The starting design is a 123-residue nanobody that sits against helices and neighboring loops of small ribosomal subunit protein bS6, from candidate phyla bacteria. All structures and binding effects here are computed predictions, with no experiments behind them.

Target sequence: MRPYEILVIVDPKPTDEEVTALLTQLGEQAKSLGLEVDKVDNWGKRRLAYDIRKQREGTYAVFEAKAEPSMVKELERQLRLNENVLRFLSTRVPVRSKKARSRKLPEPPDGDTKVLEEVV

Starting nanobody: QVQLVETGGGLVQPGGSLRLSCTASGFTLHYYGMNWVRQAPGKGLEWLSRIGAFFGKTKYADSVKGRFTISRDNAKNTLYLQMNSLQPDDTAVYFCARDDYLSTAGGPRFDSWGQGTQVTVSS

Predicted structure:
């Protein structure tokens, strides 16, 4: 089991309450696949660098979890099918052997204009 | 306890309309994908329509596209199927079904079903 940070960007159409329920459901979905979800960090609504499915905003959330790579791969397959998920990015967190500098989470994409494939 | 209860079936003449209802209890309906499925006498199950969780994207089988409309009322925790231009071959037991986005190999799974409601289209 290795540490991962999984960024998920969700559709802004659901209300804040519905987004919270969606993020809870995604966390339970991850747990059912065997991931050990330590934290769900909701960064709130943020402007997108370009429109995704004609959306100008999205809610950014980071799931901090421990997982095997196969569990993350299956979660990503399911996220691709979720119409409420605009984008996701899984990053394996490097193990540090000594006192490490403060870890920075990836910033939401802001400057790159290349279009990612829609998750369908 | 998850429960789904279909109502609104009955006897209707060809060309007529019916609206089916599916009331959910034990869960919040719009947090899940919801489906309508029917079984004609002596036939297998036929998937008809789906409305997705939260966003609510709709999808229809070709056999009912343009005649049937899936919708939901989140405040009443109720799923609907509006059926127009009914024909005798629409005669079936109609079920609502909750799907599980966590489906494993082999495709989508319906994890909860209602008891069904009979729709009969005849002169």
């Amino acid at each position: 089991m290795r540490p991962y940070e999984i960024l998920v960007i969700v559709d802004p159409k659901p209300t804040d309450e519905e987004v919270t329920a969606l993020l809870t459901q995604l966390g339970e979905q991850a747990k059912s696949l065997g991931l050990e979800v330590d934290k769900v960090d909701n960064w709130g609504k943020r402007r997108l660098a370009y429109d995704i499915r004609k959306q100008r905003e999205g809610t950014y959330a980071v799931f901090e979890a421990k997982a095997e790579p196969s569990m993350v791969k299956e979660l990503e397959r399911q996220l691709r099918l979720n119409e409420n998920v605009l984008r996701f990015l899984s990053t394996r967190v490097p193990v540090r052997s000594k006192k490490a500098r403060s870890r920075k989470l990836p910033e939401p994409p802001d400057g790159d204009t290349k279009v990612l494939e829609e998750v369908v | 306890q998850v429960q789904l209860v279909e109502t609104g079936g009955g006897l209707v003449q060809p060309g007529g309309s019916l609206r089916l209802s599916c009331t959910a209890s034990g869960f919040t309906l719009h947090y899940y994908g919801m489906n309508w499925v029917r079984q004609a006498p002596g036939k297998g199950l036929e998937w008809l329509s789906r409305i997705g969780a939260f966003f609510g994207k709709t999808k229809y089988a070709d056999s009912v596209k343009g005649r049937f409309t899936i919708s939901r009322d989140n405040a009443k925790n109720t799923l609907y199927l509006q059926m127009n231009s009914l024909q005798p071959d629409d005669t079936a037991v109609y079920f609502c079904a909750r799907d599980d986005y966590l489906s494993t190999a082999g495709g989508p799974r319906f994890d909860s079903w209602g008891q069904g409601t009979q729709v009969t289209v005849s002169s």

Residues are numbered sequentially along each chain, without an antibody numbering scheme. In the binder's CDR2 loop, F54 lies against target E18, A21, L22 and N84, and F55 against target D11, K13 and E83, while the backbone hydrogen-bonds to target E83 and N84. In CDR1, H30 hydrogen-bonds to target E18, and Y31 meets target A21 and Q25. In CDR3, L102 rests on target Q29.

## Mutant 1

What does Y31->R/K57->R/Y101->F do to the starting design?

It is predicted to weaken binding. Arginine replaces the CDR1 ring that covered target A21, position 57 keeps its positive charge, and Y101, which grazed target Q78 and L81, loses its hydroxyl. The mutant cannot be placed reliably, so its contacts offer no explanation.

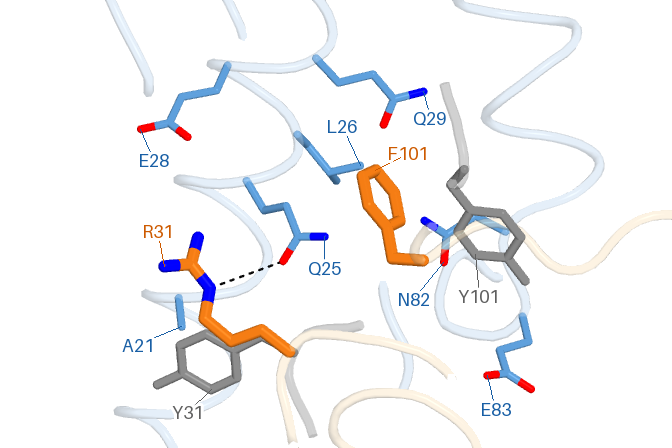
Y31->R and Y101->F with target A21, Q25, Q29 and N82, showing old side chains in gray, new ones in orange and target residues in blue. In every panel, a dashed line is a polar contact in that particular model; the description keeps to bonds found in a majority of the models.

## Mutant 2

How does Y31->R/T58->I fare?

Predicted binding is weaker than for the start. T58 in CDR2 had no lasting target contact, whereas Y31 lay on target A21 and bonded through its backbone to target Q25. The new pose is uncertain, and neither mutation can be blamed alone.

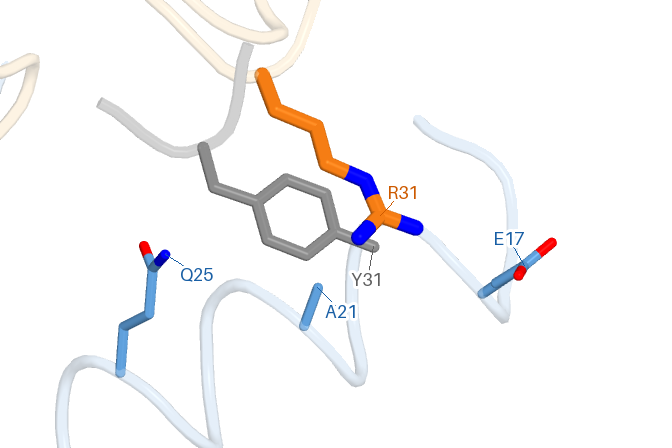
Y31->R beside target E17, A21 and Q25.

## Mutant 3

What follows from A53->L/F55->H/Y101->R?

The set is predicted to weaken binding relative to the start. A53 and F55 both made backbone hydrogen bonds to target N84. Leucine adds bulk there, histidine adds polarity, and arginine brings a charge to CDR3. Disturbing CDR2's fit is one possible cause, but no dependable pose confirms it.

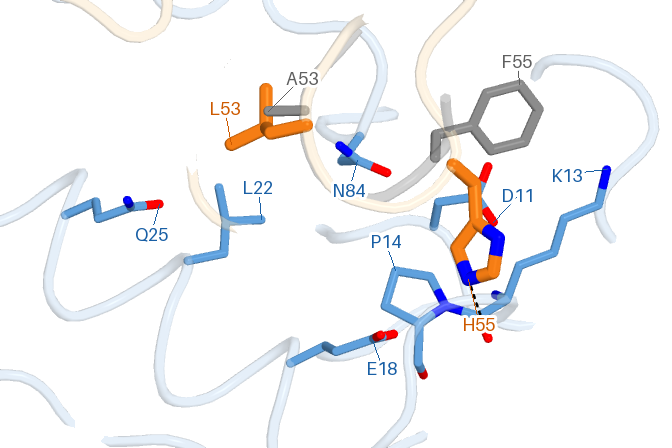
F55->H and A53->L among target D11, K13, L22 and N84.

## Mutant 4

How does Y31->H/Y101->T/L102->Y compare with the start?

Its predicted binding is weaker. Two tyrosines become smaller polar residues, including the one over target A21, while a larger ring replaces the leucine on target Q29. Where these side chains settle is unresolved, and so is the cause.

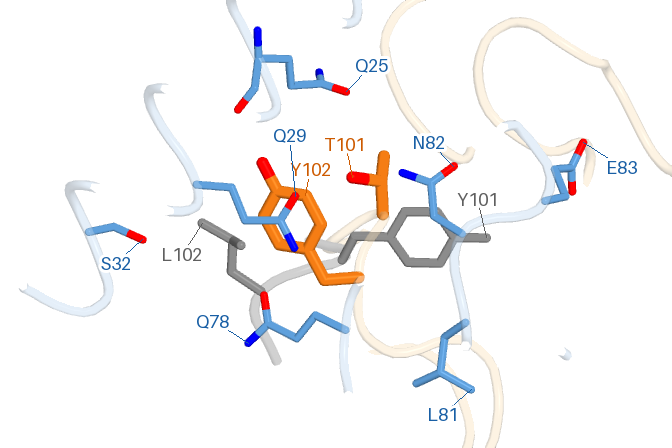
L102->Y and Y101->T, overlaid on the earlier pose, with target Q29, Q78 and L81.

## Mutant 5

What is the effect of G52->K/L102->Q/S103->I?

These mutations are predicted to weaken binding. G52 in CDR2 only brushed target E83, as S103 in CDR3 did target Q78. Lysine near a glutamate might form a salt bridge, but it needs far more room than glycine. Without a trustworthy pose, crowding remains a guess.

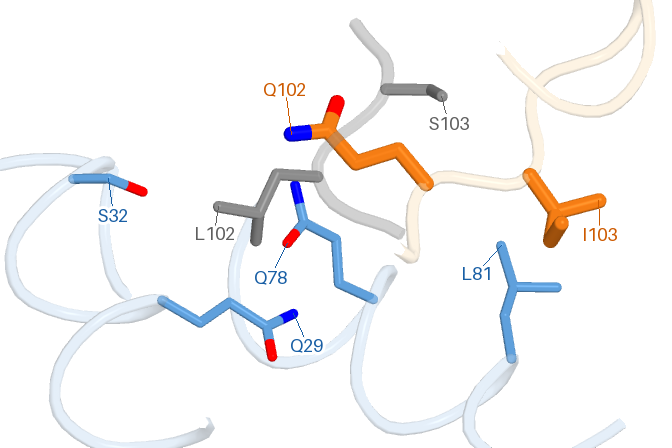
L102->Q and S103->I, overlaid on the earlier pose, with target Q29, S32, Q78 and L81.

## Mutant 6

What happens with H30->G/A53->N/F55->K?

Predicted binding is weaker than the starting design's. Glycine removes the side chain that bonded to target E18, asparagine enlarges a residue beside target N84, and lysine replaces the ring lying across target D11, K13 and E83. The mutant's placement is too doubtful to separate these effects.

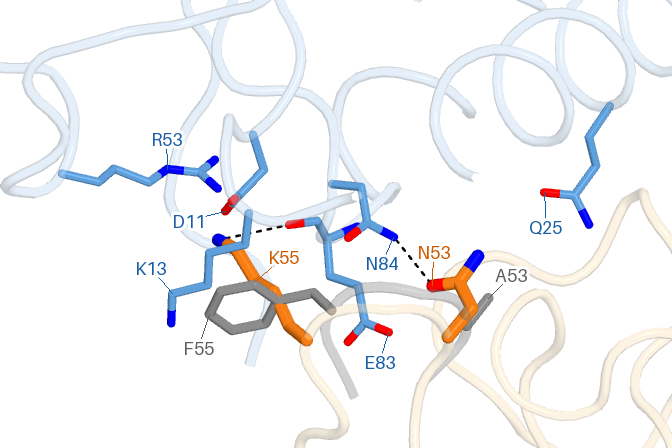
F55->K and A53->N with target D11, K13, E83 and N84.

## Mutant 7

Does Y32->R/G52->Q/K57->A change predicted binding?

It makes predicted binding weaker. Y32 and G52 lightly touched target Q25 and E83, respectively. K57 bonded to target E83 through its backbone, which alanine could also do, although it gives up a positive charge near that acid. No reliable pose shows whether the bond survives.

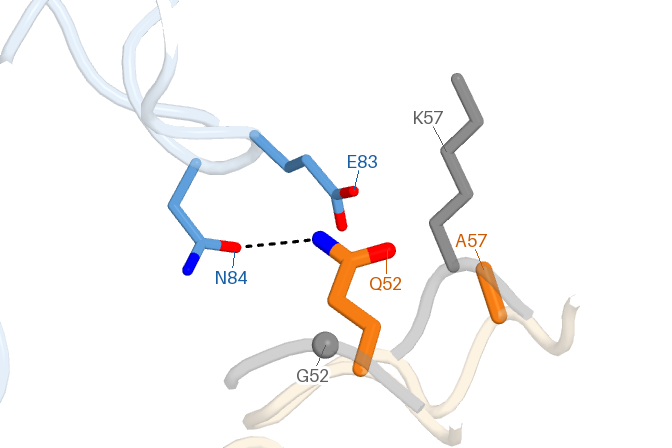
G52->Q and K57->A next to target E83 and N84.

## Mutant 8

Where does Y31->A/L102->H leave the design?

The pair is predicted to weaken binding, so the start remains the running best. Alanine offers target A21 much less surface than tyrosine did, and histidine puts a polar ring where leucine met target Q29. Lost packing is plausible, though the new arrangement is uncertain.

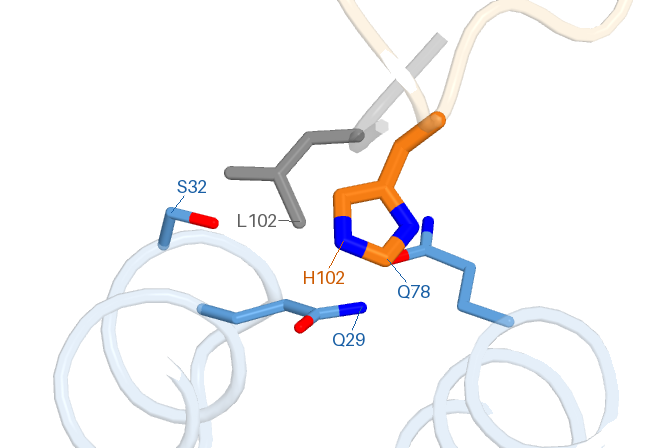
L102->H, overlaid on the earlier pose, with target Q29, S32 and Q78.

## Mutant 9

What comes of H30->N/F55->V?

Predicted binding is far stronger, and this mutant becomes the running best. N30 keeps the hydrogen bond to target E18. V55 retains the backbone bond to target N84 and the packing against target D11 and E83, while trading its packing on target K13 for P14 and N84.

Compact, branched valine may fit between these target loops better than a phenyl ring. Histidine and lysine, both larger and more polar than valine, appeared here in mutants with weaker predicted binding. Still, N30 arrives alongside V55, so the gain belongs to the pair.

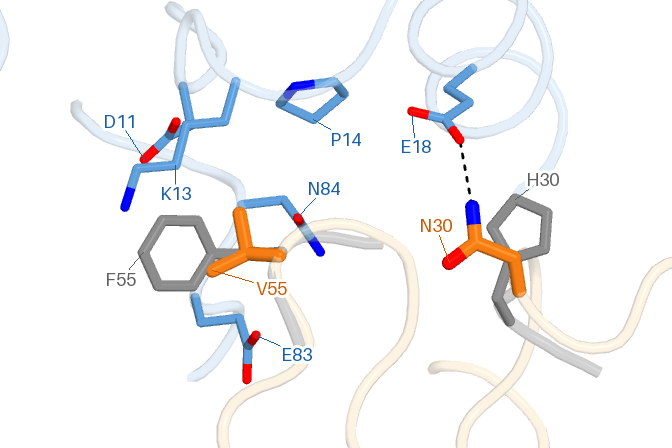
F55->V and H30->N with target D11, K13, P14, E18, E83 and N84.

## Mutant 10

What does Y31->R/K57->R/Y101->F do on this new background?

Predicted binding is essentially unchanged, and the mutations are not kept. R31 preserves tyrosine's packing on target A21 and its backbone bond to target Q25. R57 keeps the backbone bond to target E83 but loses the packing there. F101 reaches target L22, Q25 and L26 as well as N82, which Y101 already touched.

Wider contact thus brings no net gain. The same mutations weakened predicted binding in mutant 1, so their effect depends on the surrounding sequence.

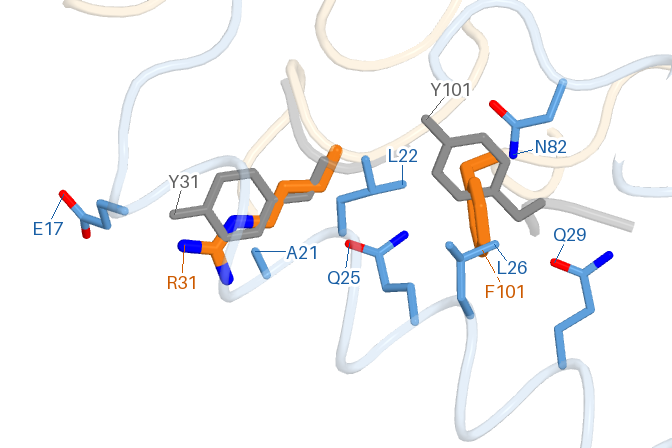
Y101->F and Y31->R with target A21, L22, Q25, L26 and N82.

## Mutant 11

How does Y31->R/K57->R/D99->E compare with the running best?

It is predicted to strengthen binding, and all three mutations are carried forward. R31 maintains the contacts with target A21 and Q25, and R57 those with target E83. Position 99 in CDR3 has no steady target contact before or after. Nearby, however, Y101 gains a hydrogen bond to target E28 and packing on target Q29, while L102 gains packing on target E28.

The longer glutamate may reshape CDR3 indirectly. Mutant 10 shares both arginines but also differs at position 101, so the comparison does not isolate D99->E.

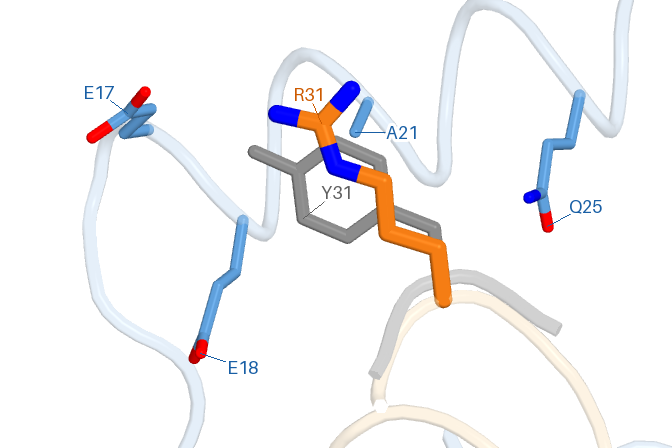
Y31->R with target E17, E18, A21 and Q25.

## Mutant 12

What results from A53->N/F54->L/T104->L?

Predicted binding is weaker than for mutant 11, despite several new contacts. N53 adds a hydrogen bond to target N84, L104 settles against target L33 and Q78, A105 meets target L81, and the Y101 backbone bonds to target Q25.

Against this, L54 misses target A21 and Q25, which F54 reached. R31 also loses its backbone bond to target Q25, and Y101 its packing on target Q29. These losses along one helix may outweigh the additions.

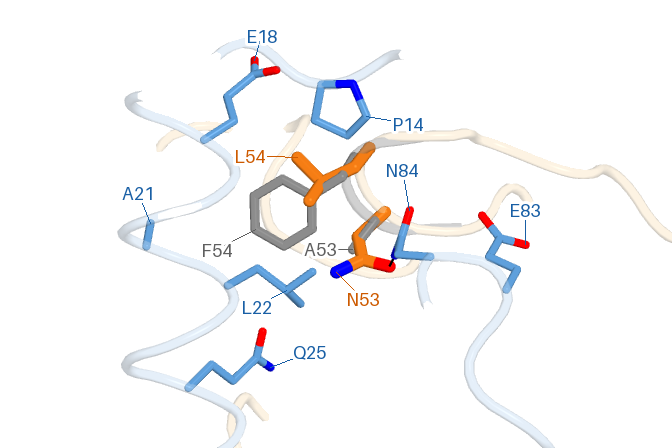
F54->L and A53->N with target P14, A21, L22, Q25 and N84.

## Mutant 13

How does the design respond to F54->I/V55->F/L102->D?

Predicted binding is much weaker. Isoleucine replaces the ring spanning target P14, E18, A21, L22, Q25 and N84, and position 55 regains its original bulk. Aspartate puts a negative charge where leucine lay against target E28 and Q29, which could repel the glutamate. Each might contribute, but there is no credible pose to check.

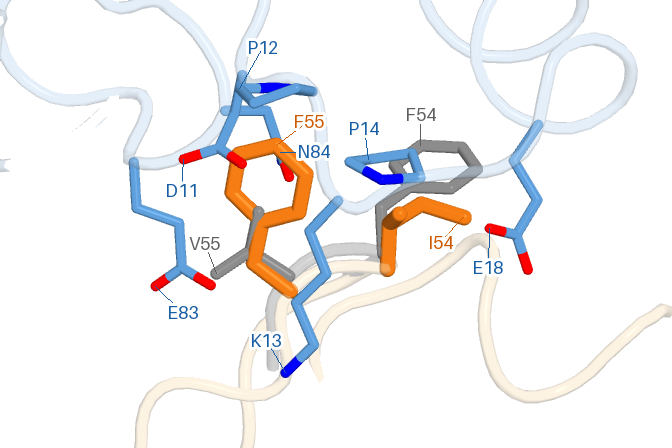
F54->I and V55->F, overlaid on the earlier pose, with target D11, P14, E18 and N84.

## Mutant 14

What about D100->N/Y101->F/G107->Y, all in CDR3?

Predicted binding stays about level, and mutant 11 remains the running best. Positions 100 and 107 make no persistent target contact in either form. F101 lacks the hydroxyl to hydrogen-bond with target E28 but packs against it instead, and keeps the contacts with target Q25 and Q29. This suggests that the ring matters more than its hydroxyl.

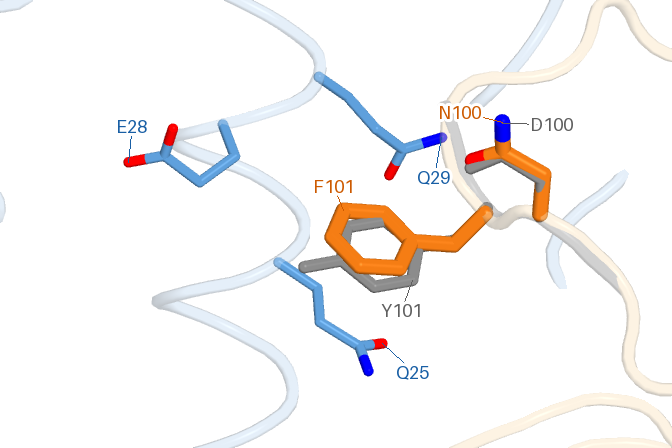
Y101->F and D100->N with target Q25, E28 and Q29.

## Mutant 15

What does F54->I/T104->S do?

It is predicted to weaken binding greatly. I54 still meets target P14, E18, L22 and N84 but, like leucine, loses target A21 and Q25. Position 104 stays peripheral, skimming target R77 in place of L33, E74 and Q78. The missing aromatic ring is the likelier cause, although neither mutation is tested alone.

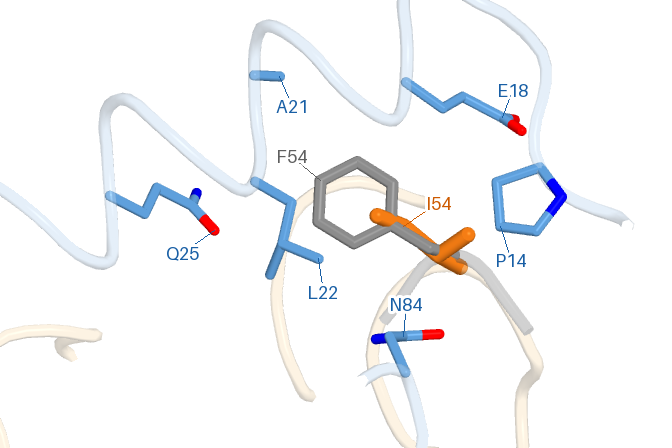
F54->I among target P14, E18, A21, L22, Q25 and N84.

## What the target favors

The best design overall is mutant 11, carrying H30->N/Y31->R/F55->V/K57->R/D99->E. Its predicted binding is far stronger than the start's, and its interface is modelled with moderate confidence.

Final nanobody: QVQLVETGGGLVQPGGSLRLSCTASGFTLNRYGMNWVRQAPGKGLEWLSRIGAFVGRTKYADSVKGRFTISRDNAKNTLYLQMNSLQPDDTAVYFCAREDYLSTAGGPRFDSWGQGTQVTVSS

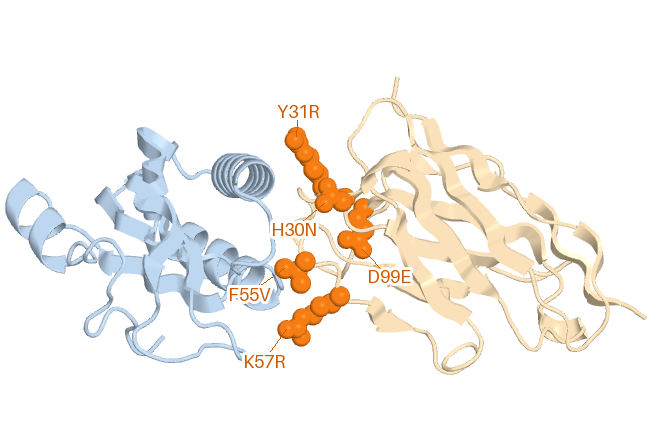
The final complex, with the target in pale blue, the binder in pale orange and side chains that differ from the start as orange spheres.

The predictions favor an interface built around CDR2. Phenylalanine at binder position 54 spans the target helix from E18 to Q25, compact valine at 55 fits among the target loops, and the backbone at 53, 55, 56 and 57 hydrogen-bonds to target E83 or N84. In CDR1, asparagine at 30 supplies a bond to target E18. Arginines at binder positions 31 and 57 preserve existing contacts and are favored in combination with E99. In CDR3, either tyrosine or phenylalanine at 101 suits target Q25, E28 and Q29, with leucine alongside at 102.

The predictions disfavor leucine or isoleucine at binder position 54, larger residues at 55, long side chains in place of G52, and polar or charged replacements for L102. Each preference is inferred from mutations made in combination, and those at 52 and 102 rest on uncertain poses.